User: The target is the bacteriophage lambda replication protein O N-terminal domain-containing protein, from a marine sediment metagenome.
Target sequence: MSWVKLDDNFAGHRKVLAAGLEAAWLHIEGLCYCAQQETDGAILDAALVKLTQFSKPKAERLAVRLVEVGLWERNGAGWLIHDYLDYNPSKKELEARRETKRRAGQAGGLSKQAGRERELANG
Starting binder: RYRIEINANKDIQIVDEDTGERYTLSPPAGSSWLREGFASLGVDPDSDLFSLILRAARRAAEDGDENAAAFLRSILS

This is the structural model for those sequences.
Amino acid sequence: MSWVKLDDNFAGHRKVLAAGLEAAWLHIEGLCYCAQQETDGAILDAALVKLTQFSKPKAERLAVRLVEVGLWERNGAGWLIHDYLDYNPSKKELEARRETKRRAGQAGGLSKQAGRERELANG
Amino acid sequence: RYRIEINANKDIQIVDEDTGERYTLSPPAGSSWLREGFASLGVDPDSDLFSLILRAARRAAEDGDENAAAFLRSILS
């Protein structure tokens, strides 16, 4: 299960204060969704209703608010979390890390590959 | 000093960065009392995220939510 780290100062961040706490909760839900589904910050309109505990009309209003304050961006038929990849690993990076670990596991746990594994995991 | 970690199931880990201690909160029904707390509580520029979680839990416990009450007891012990 992918974990999202929130700084203790999250609620005091300028854009979060401007958005309000209800929109901040939707933002947290969006971060968790993108981390779990590996979407690189993208949220389709259909996904918005399913990732949140808010009602559809309220979630849509809060998403608009997140765009107004600059935490999200409108992206065609959906939304994009602003600068998501500056703070979170990409799908490509996560796939590469899983492939490196899969190859190490297929070598039968043979002992000598640990240093090579570290070199391949970070790109 | 506290860091908050949360996943898509709305499990929450509160990490004391000074001691390394971890407290896990897995509210039933996808953290509904936490969402309701965020929906009803005012924004305070001096609030930190941990204080906001405590306020939401206190309100839910006053309304009869046993999971919030248990969380508060664990923090106070």
């Amino acid at each position: 299960m992918s974990w999202v780290k929130l700084d203790d100062n999250f609620a005091g961040h300028r854009k979060v204060l401007a958005a309000g706490l209800e929109a901040a909760w939707l933002h947290i839900e969006g971060l968790c969704y993108c981390a779990q589904q590996e979407t690189d910050g993208a949220i389709l309109d259909a996904a918005l209703v399913k990732l949140t505990q808010f009602s559809k009309p309220k979630a849509e209003r809060l998403a608009v608010r997140l765009v107004e304050v600059g935490l999200w961006e409108r992206n065609g038929a959906g939304w994009l979390i602003h600068d998501y990849l500056d703070y979170n690993p990409s799908k490509k990076e996560l796939e590469a890390r899983r492939e490196t670990k899969r190859r190490a596991g297929q070598a039968g746990g043979l002992s000598k590959q640990a240093g090579r594994e570290r070199e391949l995991a970070n790109g | 000093r506290y860091r908050i970690e949360i996943n898509a199931n709305k499990d929450i880990q509160i990490v004391d960065e000074d001691t390394g201690e971890r407290y896990t909160l897995s509210p039933p029904a996808g953290s509904s009392w936490l969402r309701e707390g965020f929906a009803s509580l005012g924004v305070d520029p001096d609030s930190d995220l941990f204080s906001l979680i405590l306020r939401a839990a206190r309100r839910a416990a006053e309304d009869g939510d046993e999971n919030a009450a248990a969380f508060l007891r664990s923090i106070l012990s």

Model: Every structure and binding outcome here is a prediction from modeling, not a measurement.

User: How would binding shift if the binder took on Tyr2Arg, Gln13Arg and Leu49Gln?

Model: It is predicted to weaken. In the starting binder, Tyr2 grazes target Asp8, Gln13 rests on target Trp3, and Leu49 packs against target Leu6, Asp8 and Phe10, with a backbone hydrogen bond to Asp8. The mutant has no reliable pose. Polar glutamine may suit that largely greasy patch poorly, but the three changes cannot be separated. The starting binder remains the reference.

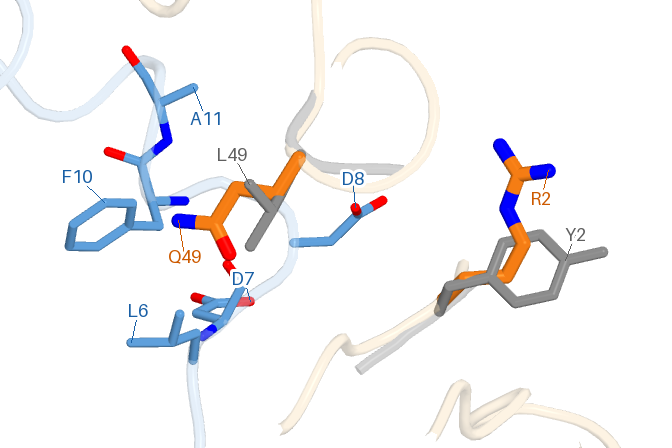
Leu49Gln and Tyr2Arg with target Leu6, Asp8 and Phe10; old side chains are gray, new ones orange and target residues blue. These views use one predicted model apiece and draw its polar contacts as dashes; some don't hold up in repeat predictions, and the text doesn't count them.

User: Is Ser31His likely to hurt the interaction?

Model: Yes, it likely does. Ser31, in the binder's first helix, only brushes target Gln53, and with histidine the model finds no convincing placement. So faint a contact does not explain the loss.

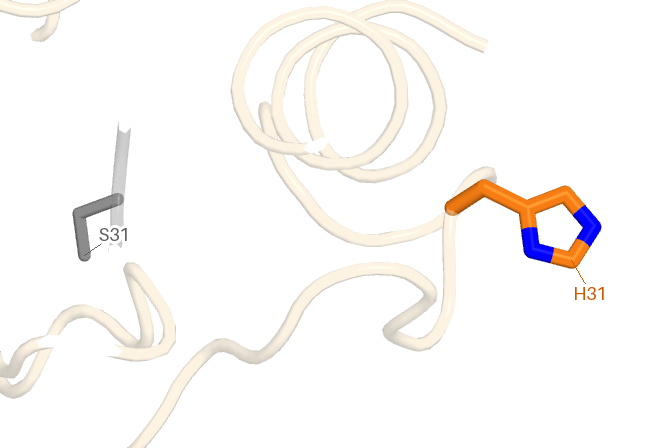
Ser31His, with no target residue close enough to draw.

User: Any binding benefit from Ser31Glu?

Model: Yes, a predicted benefit. Glu31 reaches target Trp25 and the pose shifts. Binder Ile4 gains packing on target Leu6, while binder Arg35 leaves target Gln53 and Phe54, and binder Ala39 leaves target Glu22. Glutamate's flexible stem may lie against the tryptophan in a way that short serine and histidine's rigid ring cannot. This mutant becomes the reference.

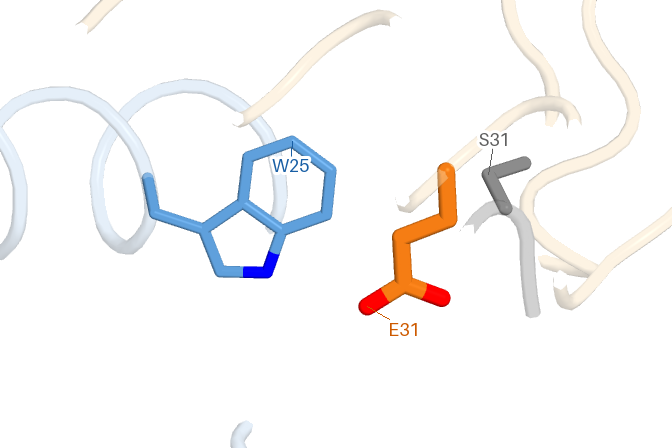
Ser31Glu with target Trp25.

User: Does Leu49Arg improve binding?

Model: No, predicted binding gets far worse. Leu49, in the binder's second helix, touches target Leu6 only lightly in this reference, yet arginine leaves no dependable pose. A long, charged side chain probably sits badly beside that nonpolar residue.

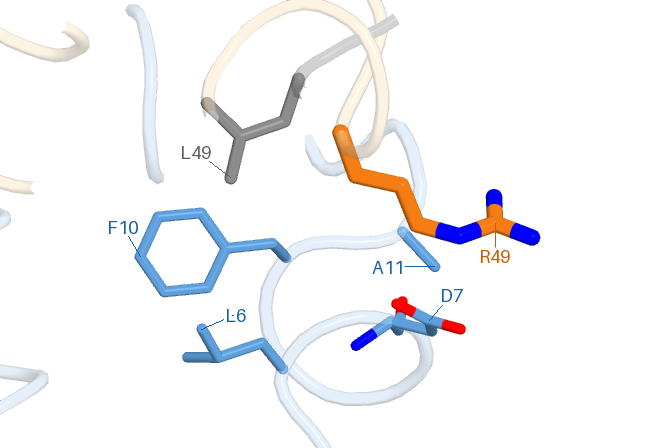
Leu49Arg with target Leu6, Asp7 and Phe10.

User: Would you expect Phe38Leu to loosen the binder's hold?

Model: No, the modeled hold tightens greatly. From the first helix, Phe38 packs against target Phe10 and Ile28, whereas Leu38 settles against target Trp25. Leucine keeps the position hydrophobic, and its smaller, more flexible shape may fit better among the target's rings. The reference now carries both Glu31 and Leu38.

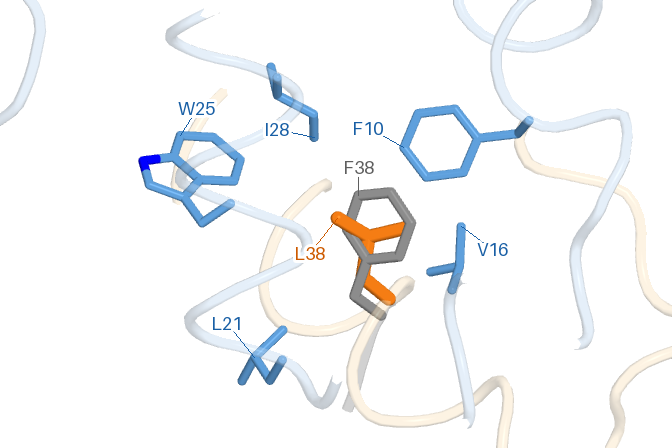
Phe38Leu with target Phe10, Trp25 and Ile28.

User: Assess whether Arg1Glu damages binding.

Model: It does; predicted binding suffers badly. Arg1, at the binder's tip, has no lasting contact with the target, but reversing its charge leaves the pose uncertain. The contacts offer no explanation.

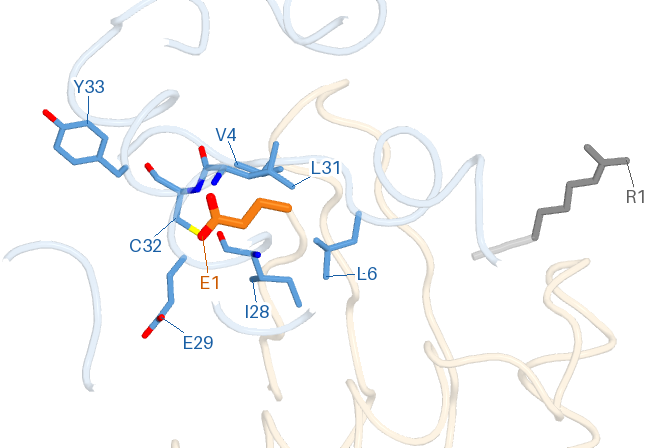
Arg1Glu with target Val4, Leu6, Ile28 and Glu29.

User: What would Tyr2Leu do to binding?

Model: It would probably weaken it sharply. Tyr2, on the binder's first strand, just skims target Asp7, and the leucine mutant has no trustworthy placement. Losing that touch seems too little to account for the drop.

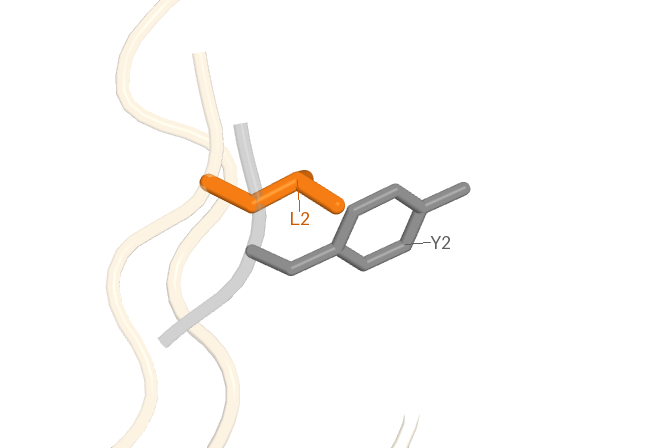
Tyr2Leu, with no target residue near enough to show.

User: Could Asp11Glu hurt the interaction?

Model: Yes, it likely hurts a great deal. Asp11, on the binder's second strand, lies against target Trp3, and with glutamate no clear pose emerges. The charge is unchanged, so the extra length may be what fits poorly.

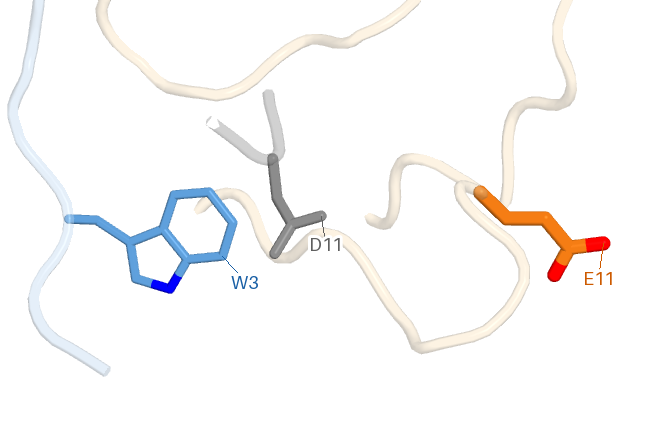
Asp11Glu with target Trp3.

User: Is there any gain from Tyr2Arg, Arg3Tyr and Leu41Ile together?

Model: Yes, a predicted gain. Binder Arg3 sits against target Lys5, pairing two positive charges, while Tyr3 packs on Lys5 and Asp7 without that repulsion. In the first helix, Leu41 only grazes target Val16 and Leu17, whereas Ile41 packs on Leu17. Arg2 gives up tyrosine's faint touch on target Asp7. Charge relief and closer hydrophobic packing could both help, though neither is isolated. All three changes enter the reference.

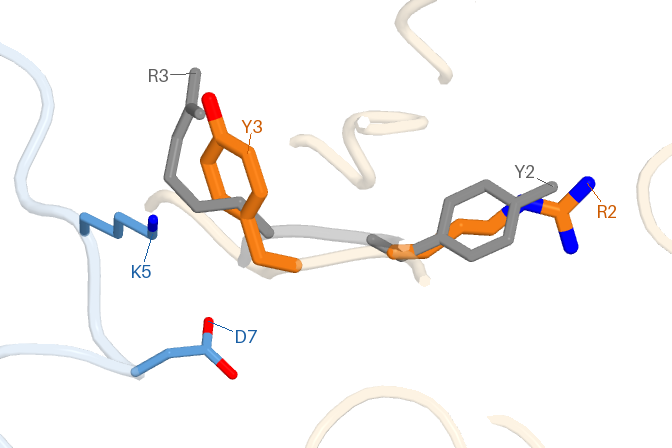
Arg3Tyr and Tyr2Arg with target Lys5 and Asp7.

User: Do Glu31Ser, Arg35Leu and Leu38Phe improve binding?

Model: No, they make computed binding much worse. Ser31 loses glutamate's contact with target Trp25, though Leu35 still meets that ring as arginine does. Position 38 moves from target Phe10, Leu21 and Trp25 to Leu6, Trp25 and Ile28. Binder Leu34 also loses target Trp25, and binder Leu49 loses target Asp7. Undoing two favorable changes could explain the decline, so Leu35 cannot be judged alone.

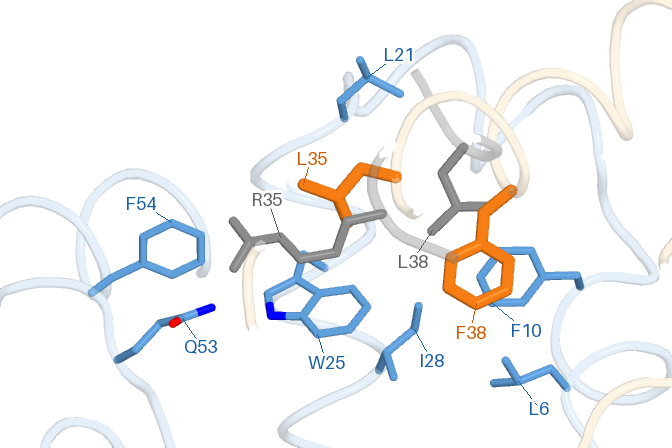
Leu38Phe and Arg35Leu with target Leu6, Phe10, Leu21, Trp25 and Ile28.

User: Would Ala39Glu loosen the hold?

Model: Yes, it loosens considerably in the model. Ala39, in the first helix, is in faint contact with target Leu21, while Glu39 finds no stable partner. The pose shifts: binder Leu49 gains target Phe10, but binder Ile4 loses its backbone hydrogen bond to target Asp7. A larger, charged residue near Leu21 may nudge the binder out of position.

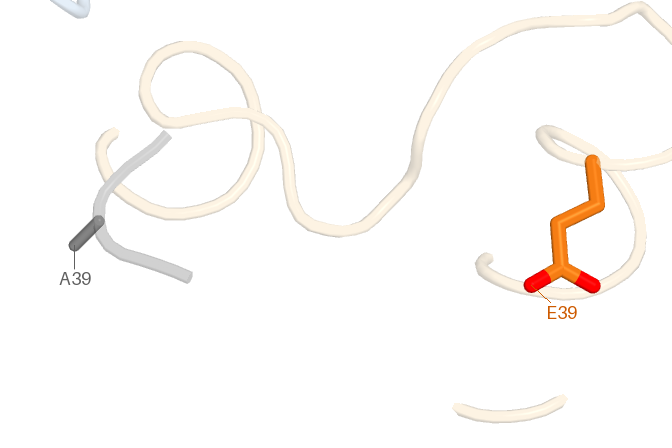
Ala39Glu, with no target residue within drawing range.

User: Assess whether Ala8Leu, Arg35Glu and Ile41Val damage binding.

Model: They do; predicted binding falls steeply. In the reference, loop residue Ala8 rests on target Gln36, Arg35 on target Trp25 and Ile41 on target Leu17. The mutant cannot be placed reliably. Crowding at the loop, charge reversal beside the tryptophan or a shorter reach toward the leucine could each contribute.

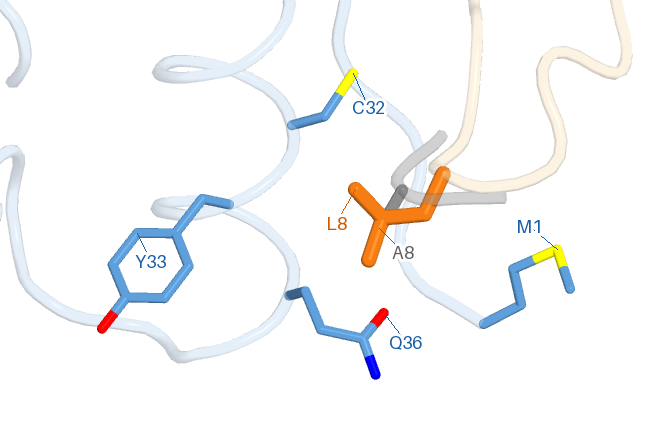
Ala8Leu with target Cys32, Tyr33 and Gln36.

User: How would binding respond to Asn7Asp, Ala8Met and Ile12Val?

Model: It would likely weaken greatly, with no credible pose. In the reference, Asn7 ends the first strand against target Met1 and Trp3, Ala8 meets target Gln36, and Ile12 brushes Trp3 from the second strand. This mutant also enlarges position 8, hinting at limited room, but the new charge at 7 could matter as much.

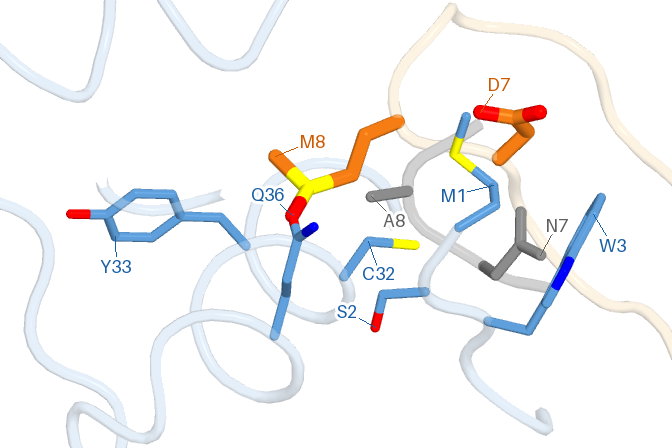
Ala8Met and Asn7Asp with target Met1, Trp3 and Gln36.

User: Are Glu5Trp and Ile12Val likely to hurt the interaction?

Model: No, they should actually help. On the first strand, Trp5 covers the same target residues as Glu5, namely Trp3, Val4 and Lys5. Val12 touches target Trp3 only lightly, as isoleucine does. The broad tryptophan ring plausibly buries more of that surface, although the changes come as a pair. Both join the reference.

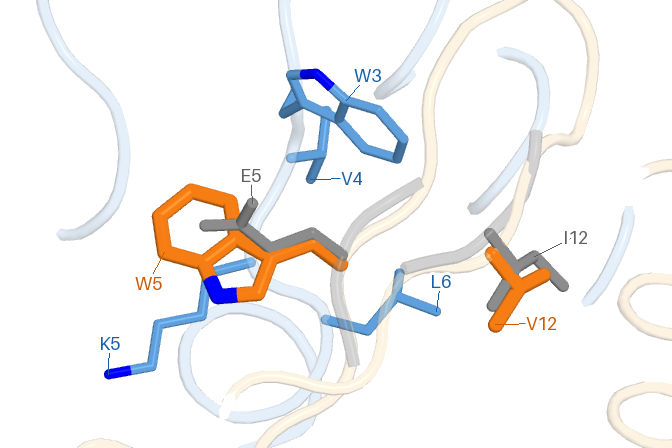
Glu5Trp and Ile12Val with target Trp3, Val4 and Lys5.

User: Any benefit from Trp5Glu, Gln13Arg and Asp46Pro?

Model: None. They are a large predicted liability. Binder positions 5 and 13 keep their partners, including target Trp3, and loop position 46 has no persistent contact either way. Yet the pose shifts, with binder Leu38 losing target Trp25 and binder Ile41 losing target His13. Removing the ring may cost packing, and proline may distort the loop, but the cause is unresolved.

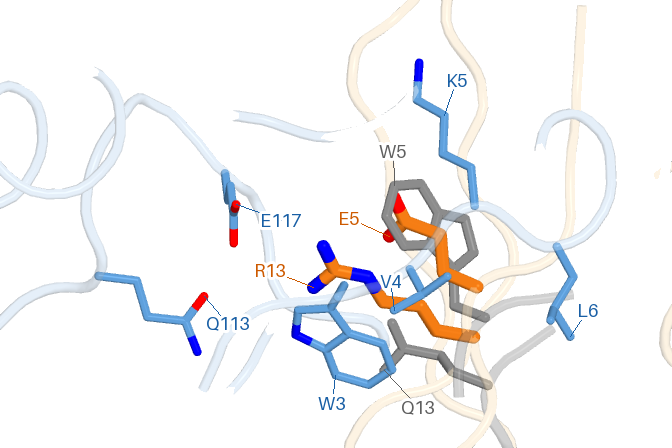
Trp5Glu and Gln13Arg with target Trp3, Val4 and Lys5.

User: Does combining Trp5Glu with Leu49Arg improve binding?

Model: No, modeled binding becomes far worse. The changes remove the ring lying over target Trp3, Val4 and Lys5 and the leucine packed on target Leu6 and Asp7, and no settled pose remains. Leu49Arg does poorly alone in an earlier reference, so this says little about Trp5.

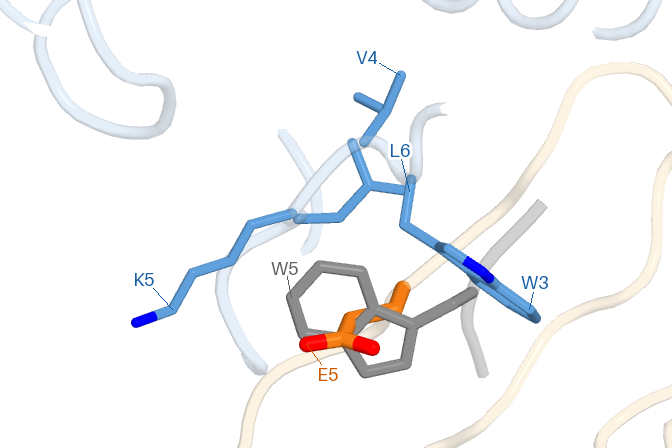
Trp5Glu with target Trp3, Val4, Lys5 and Leu6.

User: Would you expect Leu49Arg alone to loosen the current reference's hold?

Model: Yes, the predicted hold loosens severely, and the pose is again unreliable even with binder Trp5 present. Arginine might seem a good partner for target Asp7, but leucine's nonpolar packing against target Leu6 appears to matter more.

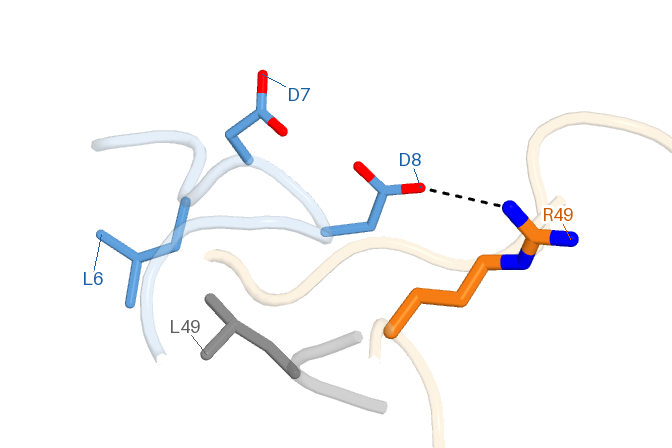
Leu49Arg with target Leu6, Asp7 and Asp8.

User: Which design comes out best, and what does this target want from a binder?

Model: The best is the current reference, carrying Tyr2Arg, Arg3Tyr, Glu5Trp, Ile12Val, Ser31Glu, Phe38Leu and Leu41Ile. It is predicted to bind far better than the starting binder, and its modeled interface is well defined.

Its sequence: RRYIWINANKDVQIVDEDTGERYTLSPPAGESWLREGLASIGVDPDSDLFSLILRAARRAAEDGDENAAAFLRSILS

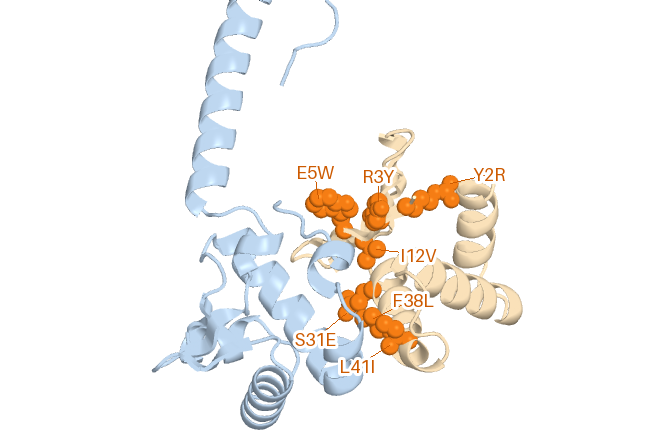
The final complex, with the target pale blue, the binder pale orange and side chains that differ from the start as orange spheres.

The predictions favor a strand that pairs with the target's N-terminal segment. Binder Ile4 and Ile6 make backbone hydrogen bonds to target Leu6 and Val4, and Ile6 also packs against target Leu6, Ile28 and Cys32. Aromatic residues at binder positions 3 and 5 appear to suit the surface around target Lys5, though each arrives with other changes. Binder Glu17 forms a salt bridge to that lysine, while binder Asn7, Asp11 and Gln13 surround target Trp3.

The other anchor is target Trp25, met by binder Lys10, Glu31, Leu34, Arg35 and Leu38. The clearest preferences here are glutamate over serine or histidine at 31, and leucine over phenylalanine at 38. Nonpolar side chains complete the interface, with binder Ile41 on target His13 and Leu17, and binder Leu49 on target Leu6.

The predictions argue against arginine at binder position 49, glutamate at 11 or 39 and, less certainly, bulk at 8. They also disfavor Arg1Glu and Tyr2Leu, so even positions with little target contact need care.